The target is the DUF2017 domain-containing protein from a Verrucomicrobiales bacterium.

Target sequence: MRFLKNEDSWSLDALTPAEWQLIEELPGIAAGEGFRPASRERLFPSPFDTSTLADEDTLSHVDDWEEFVKPDLESTFSQSRDIVKEDLSGVRNLSPEEMPEIDAFEWLGENLELKRVDVPVEHTEPWYSVLNQARLLMNEEYGLADAEDRAIAQSEGIHSIDQDRVLLLAQYELYSVLQSILIESIMDL

Starting binder: LSILYDSNGSSRFRRYLIVYGVSEYLEENGIITEEDFDEIMDEADEYMDENPESDLKEVLKIIKRFL

This is the structural model for those sequences.
Amino acid sequence: MRFLKNEDSWSLDALTPAEWQLIEELPGIAAGEGFRPASRERLFPSPFDTSTLADEDTLSHVDDWEEFVKPDLESTFSQSRDIVKEDLSGVRNLSPEEMPEIDAFEWLGENLELKRVDVPVEHTEPWYSVLNQARLLMNEEYGLADAEDRAIAQSEGIHSIDQDRVLLLAQYELYSVLQSILIESIMDL
Amino acid sequence: LSILYDSNGSSRFRRYLIVYGVSEYLEENGIITEEDFDEIMDEADEYMDENPESDLKEVLKIIKRFL
Repeated sequence: MRFLKNEDSWSLDALTPAEWQLIEELPGIAAGEGFRPASRERLFPSPFDTSTLADEDTLSHVDDWEEFVKPDLESTFSQSRDIVKEDLSGVRNLSPEEMPEIDAFEWLGENLELKRVDVPVEHTEPWYSVLNQARLLMNEEYGLADAEDRAIAQSEGIHSIDQDRVLLLAQYELYSVLQSILIESIMDL
Repeated sequence: LSILYDSNGSSRFRRYLIVYGVSEYLEENGIITEEDFDEIMDEADEYMDENPESDLKEVLKIIKRFL
């Protein structure tokens, strides 16, 4: 994958099959599809403590949050996911003239189609939000933010980690890199 | 037009992911066998363990030997 910046847009260019699969999965992950109910609640943390015997004022504030605030957050997050889904629906294969000058892809290009997604710059905040939702859910479900697995891979090798967890770590890192590029280089125009 | 990021300098996890996805695609399309897929992944894993500073291009060359 290459991240390309233009004046009015940015692009996820030369997506390999696995990179495209992870980008295609992004809005579903951000929606909490396949996650436990407790992990999905991470997106909508109540500002009120209900772990103690709650008084009538605390219970009233929890009800107001659930009635007036939480539905607006859910709607905003859903709209952001819909914008990302729309952009992903525009995915295309690279033409031979668009293929990157990378020796590894030159001989793969006869056997492999690389993909491209073009995103208008006005869709940047929705993409940042969706990447953030996905990362929060993945970290709550799987604990992917901790450096322990990365330290084990450095000292003992990638084979010392379960393959499914290696793929989850790769996915979390891809979303983290994309989010960092958006905040550091696109949103500071 | 500027290039802000390139996966060639990616982490071991993302290099593993890319090699896995390319090899799976080639196997699903009948370009390599299931045995070729397994051998590619074993060699890629060993190569990245012995060469932790290797880039994506070096790891992808493993696949070329099976084409």

All structures and outcomes below were computed from models of the complex, and none was measured.

## Trial 1

With R12L+V22M, predicted affinity stayed about level, so the starting design remained the template for further replacements. Binder Leu12 lay against target Ala153 and Ile158 but lacked the arginine's hydrogen bond to the Ala153 backbone. The longer Met22 kept target Leu108 and Leu112 and also reached Thr16 and Phe105, with no evident net benefit.

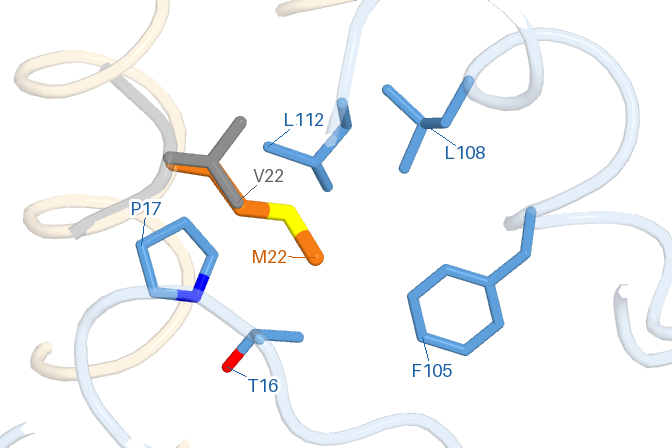
V22M near target Thr16, Phe105, Leu108 and Leu112, with the old side chain gray, the new one orange and target residues blue. In every panel, a dashed line is a polar contact in that particular model; the discussion ignores those that don't recur across predictions.

## Trial 2

The thing to know about S7H+L17R is that it greatly weakened the predicted interaction. Binder loop residue Ser7 had hydrogen-bonded to target Met1 and Glu19, while Leu17, in the first helix, had nestled against target Ala18, Leu22 and Ala170. The binder shifted pose, leaving His7 without a lasting contact and Arg17 beside target Val177. A charge probably suited the leucine's nonpolar site poorly.

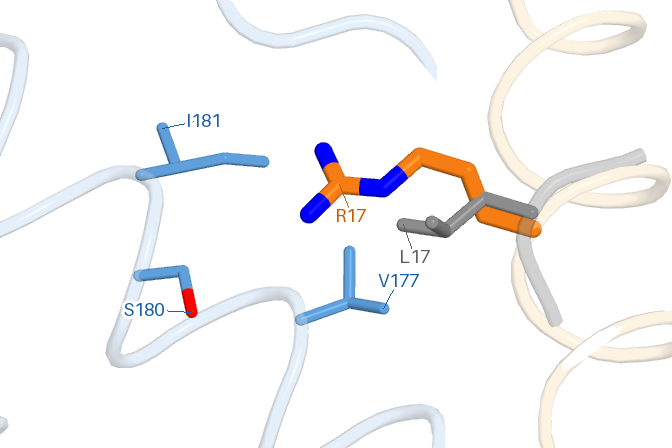
L17R near target Val177, Ser180 and Ile181, with the old binder laid onto the new pose.

## Trial 3

For the binder carrying R12Q+L17K, predicted association was strongly disfavored relative to the template. No reliable pose emerged, so the new contacts were unknown. Lysine again brought charge to the binder's hydrophobic position 17, a plausible cause that could not be separated from Gln12.

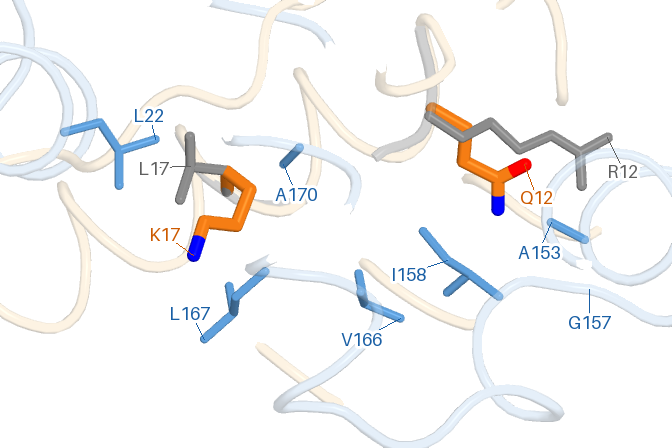
R12Q+L17K laid onto the template's pose, near target Leu22, Ala153, Ile158 and Ala170.

## Trial 4

The L17F+K64R variant was predicted to bind far less avidly than the template. Binder Phe17 kept the leucine's partners and added target Leu167, and Arg64 stayed against target Trp107. However, binder Ile18 lost target Thr16, Val22 lost Leu108, and Asp49 lost its hydrogen bond to His159. The bulkier ring may have unsettled the first helix.

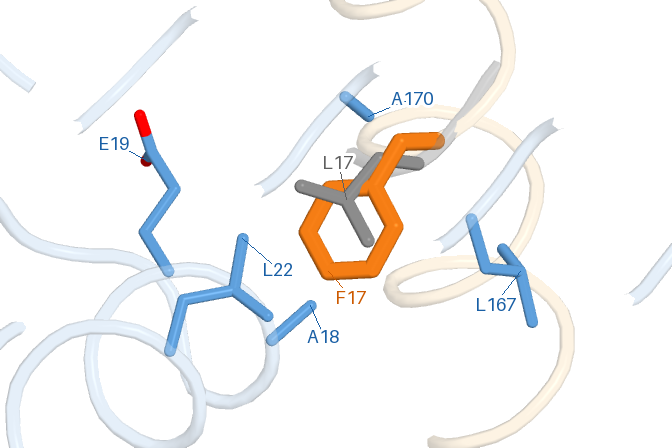
L17F among target Ala18, Glu19, Leu22, Leu167 and Ala170.

## Trial 5

The effect of D6N+S11A on predicted binding was strongly negative. Binder Asn6, like the aspartate, only grazed the target. Ala11 lacked the hydroxyl of binder Ser11, and the hydrogen bond to target Glu173 disappeared. That loss was the likelier explanation, though it was not isolated.

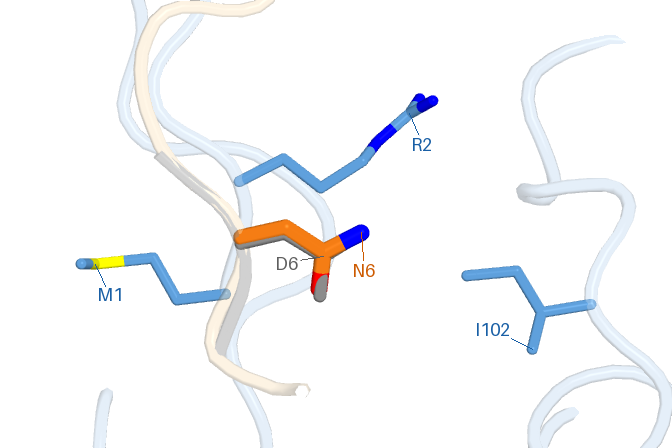
D6N near target Met1, Arg2 and Ile102.

## Trial 6

With L17Q+L60Y, predicted affinity fell sharply. The model could not place this binder with confidence. Glutamine brought a polar amide to the binder's Leu17 site, and tyrosine added bulk in the third helix, where Leu60 had met target Ala104 and Phe105. Either could have spoiled the fit.

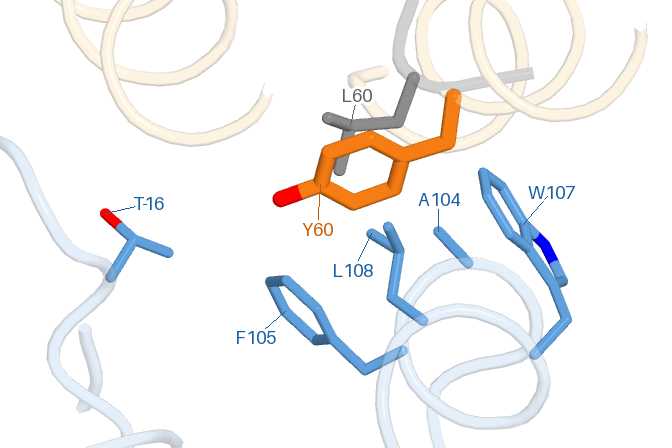
L60Y laid onto the template's pose, near target Ala104, Phe105, Trp107 and Leu108.

## Trial 7

D6A+L67Y weakened the predicted interaction. Binder Ala6 remained marginal to the interface. At the binder's C-terminus, Tyr67 kept the leucine's contact with target Trp107 and added a hydrogen bond to Asn111. These contacts did not explain the decline.

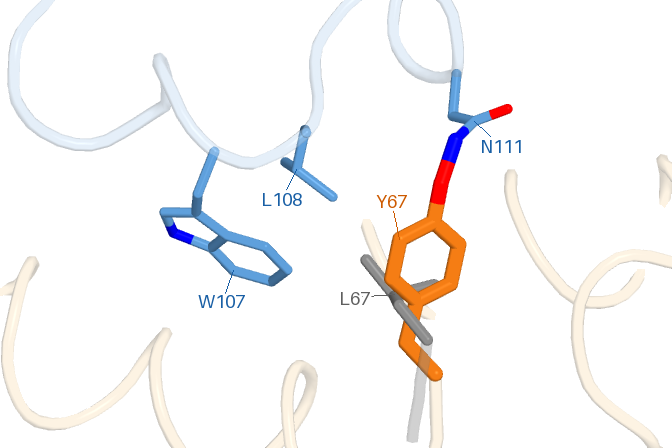
L67Y beside target Trp107, Leu108 and Asn111.

## Trial 8

For S2L+K64W, modelled association was much less favorable than for the template. Binder Leu2 preserved the strand's backbone hydrogen bond with target Lys5, and Trp64 rested on target Trp107 as the lysine had. Both added hydrophobic bulk without finding new partners, but the size of the drop went unexplained.

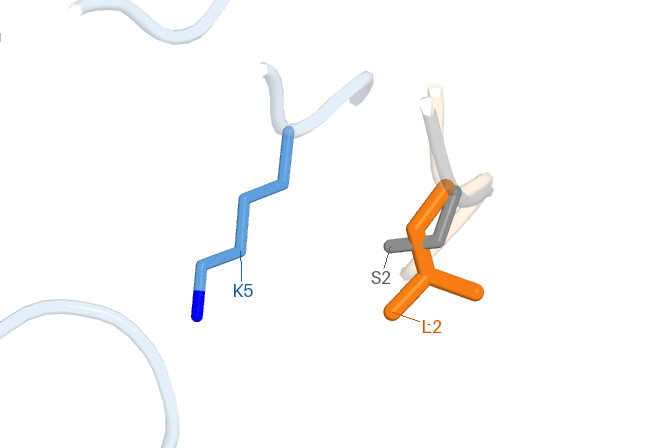
S2L beside target Lys5.

## Trial 9

The I18Y+K64L variant was expected to bind much less avidly than the template. Binder Tyr18 kept target Thr16 but lost Glu19, and the shorter Leu64 only brushed target Trp107. Binder Arg14, Leu17 and Val22 also lost contacts, suggesting that the first helix sat less snugly.

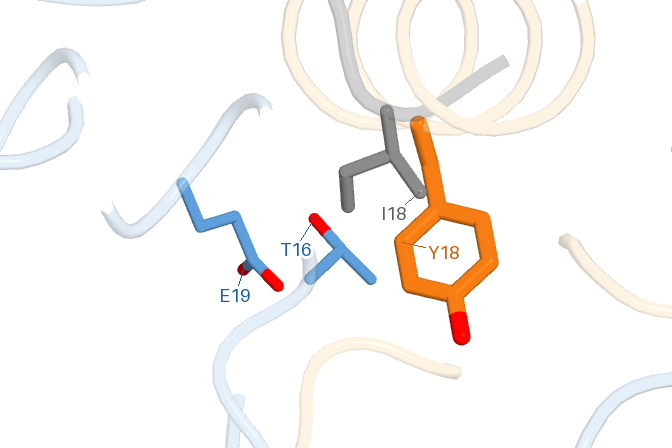
I18Y near target Thr16 and Glu19.

## Trial 10

L1Q+Y16S had a large negative effect on computed binding. Binder Gln1 stayed against target Leu4 and gained a hydrogen bond to Asn6. Small Ser16 retained target Ile158 but lost the tyrosine's contact with Val166 and hydrogen bond to Gln163. Binder Ser7, Ser11 and Arg12 also lost hydrogen bonds, so removing the ring may have loosened the wider interface.

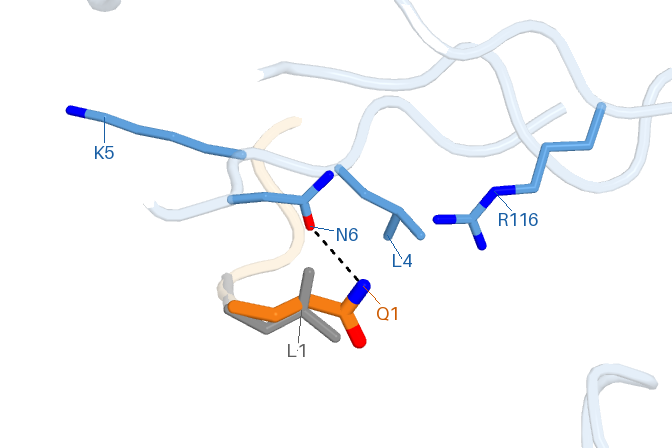
L1Q near target Leu4, Lys5, Asn6 and Arg116.

## Trial 11

With S11E+K64E, predicted affinity dropped steeply. No dependable pose was found. Binder Glu11 could have been repelled by target Glu173, the serine's former hydrogen-bond partner, while Glu64 reversed the charge beside target Trp107.

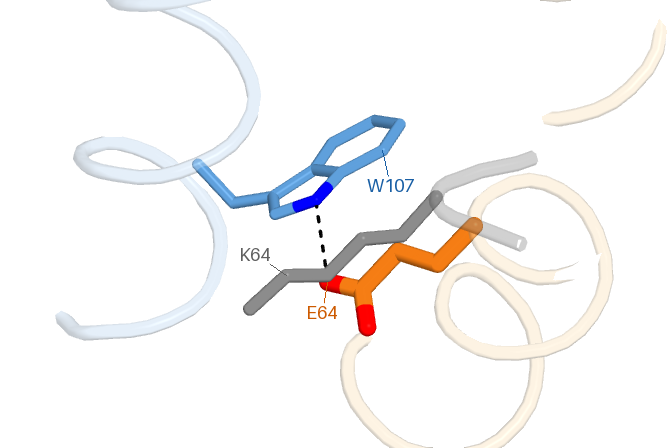
K64E with target Trp107.

## Trial 12

L1S+R12M strengthened the predicted interaction and became the template. Binder Ser1 touched target Asn6 instead of Leu4. Met12 gave up the hydrogen bond to the target's Ala153 backbone but stayed against Ile158, a reasonable partner for a flexible nonpolar chain. Together with trial 1, this suggested that the arginine's bond was dispensable, although neither replacement could be credited alone.

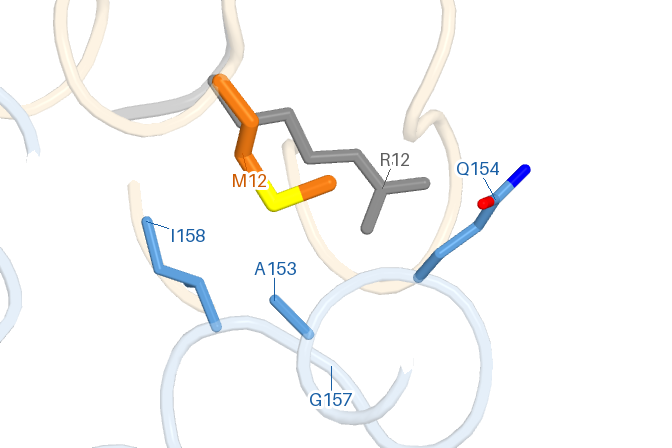
R12M near target Ala153, Gln154, Gly157 and Ile158.

## Trial 13

For the binder carrying Y25I+M48I, predicted association was heavily disfavored relative to the new template. Binder Ile25 kept target Pro17 but no longer spanned to Leu112, and Ile48 lost the methionine's faint contact with target Ile158. Binder Met12 also left Ile158. The shorter, branched side chains probably covered these hydrophobic surfaces less well.

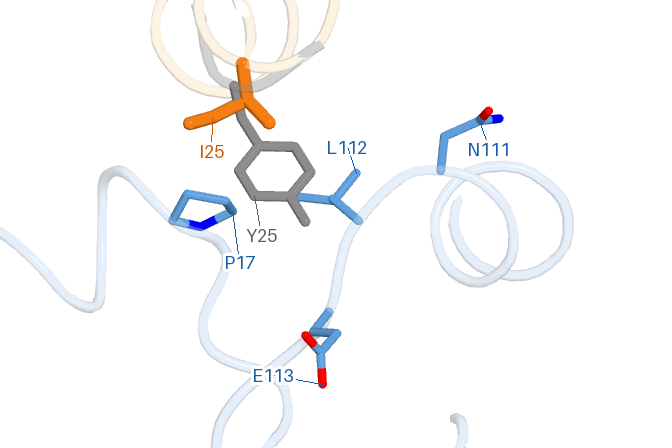
Y25I near target Pro17, Asn111, Leu112 and Glu113.

## Trial 14

The I3R+D6E variant was predicted to bind far less avidly than the template. Binder Arg3 kept the isoleucine's contacts with target Arg2 and Leu4, but placed a positive charge close to Arg2, making repulsion a likely contributor. Binder Glu6 stayed peripheral, and Ser1 lost target Asn6.

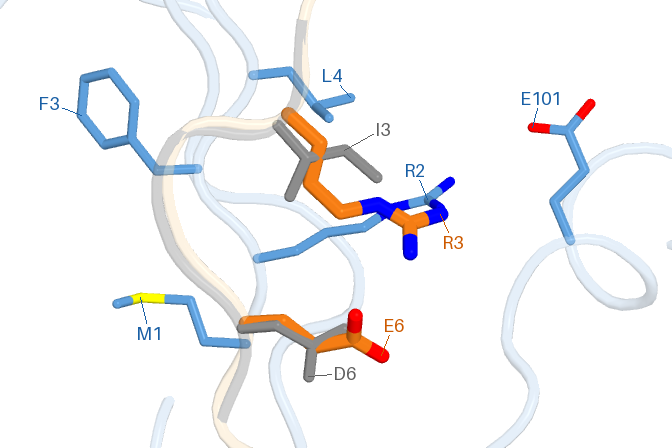
I3R+D6E near target Met1, Arg2, Phe3, Leu4 and Glu101.

## Trial 15

The effect of R14L+D49Q on predicted binding was positive, and both replacements joined the template. Binder Leu14 gave up a salt bridge with target Glu173 while staying against Ala170, Glu173 and Leu174. Binder Ser11 gained a backbone hydrogen bond to Glu173. In the second helix, Gln49 kept only target Gly157, losing the aspartate's hydrogen bonds to Ile158 and His159, while binder Tyr16 lost target Gln163. A compact hydrophobe beside Ala170 and Leu174 may have outweighed these losses, but Leu14 was not tested alone.

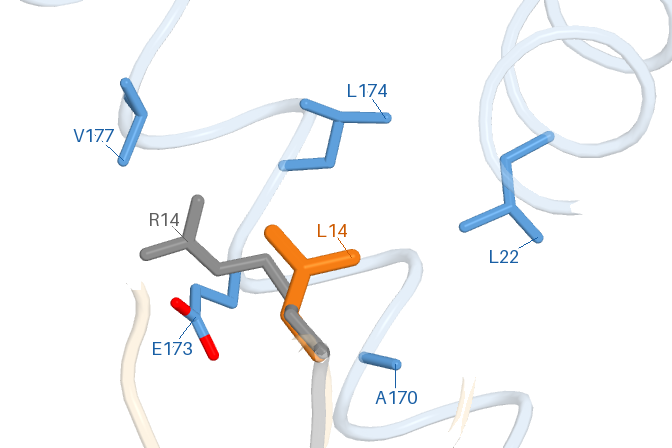
R14L among target Leu22, Ala170, Glu173, Leu174 and Val177.

## Trial 16

With L14F+L56Y, predicted affinity fell well below the template's. Binder Phe14 retained only target Leu174, while Tyr56 touched target Phe105 as the leucine had. Binder Ser7 lost its hydrogen bond to target Glu19, and Leu17 and Ile18 also lost contacts. The ring at 14 may have been too large to sit where leucine had.

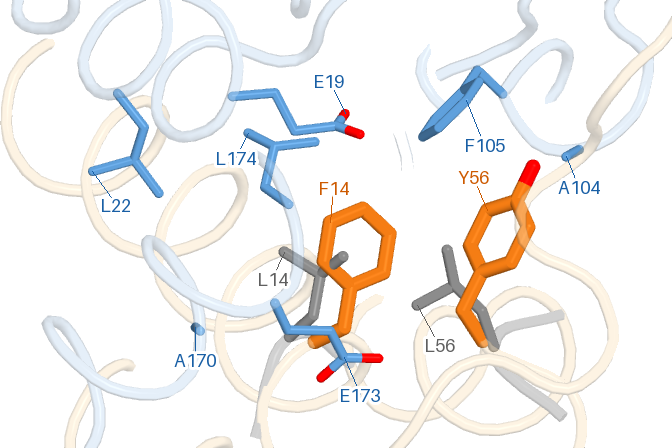
L14F+L56Y near target Phe105, Ala170, Glu173 and Leu174.

## What the target wants

The best design came from trial 15 and carried L1S+R12M+R14L+D49Q. It was predicted to bind far better than the start, with a confidently modelled interface.

Final binder: SSILYDSNGSSMFLRYLIVYGVSEYLEENGIITEEDFDEIMDEADEYMQENPESDLKEVLKIIKRFL

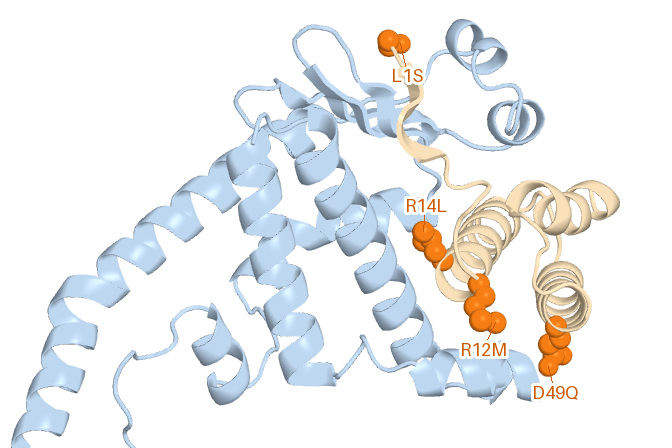
The final complex, with the target pale blue, the binder pale orange and side chains that differ from the start as orange spheres.

Replacements always came in pairs, so preferences at single positions are inferences. The predictions favor a binder strand, from Ser2 to Tyr5, paired with target Phe3 and Lys5, with binder Leu4 and Tyr5 covering target Ile181. Just beyond it, they favor serines at 7 and 11, hydrogen-bonded to target Glu19 and Glu173 respectively.

Along the binder's first helix, they favor fitted nonpolar side chains: Met12 against target Ile158, Phe13 against Ala153 and Leu169, Leu14 against Ala170 and Leu174, Leu17 against Ala18 and Leu22, and Ile18 against Thr16. The binder's tyrosines at 16 and 25 appear worth keeping to cover target Ile158 and Leu112. At the other end of the binder, Leu56, Leu60, Ile63, Lys64 and Leu67 cover the target's Phe105–Trp107 patch.

The predictions argue against like charges beside target Arg2 or Glu173, aromatic rings at binder positions 14, 17 and 18, and polar residues at 17. Every variant that replaced binder Leu17, Lys64 or Asp6 fared worse, although the contacts gave no reason for Asp6. Added hydrogen bonds did not guarantee a predicted gain, and both improvements gave some up while putting a nonpolar residue in place of an arginine.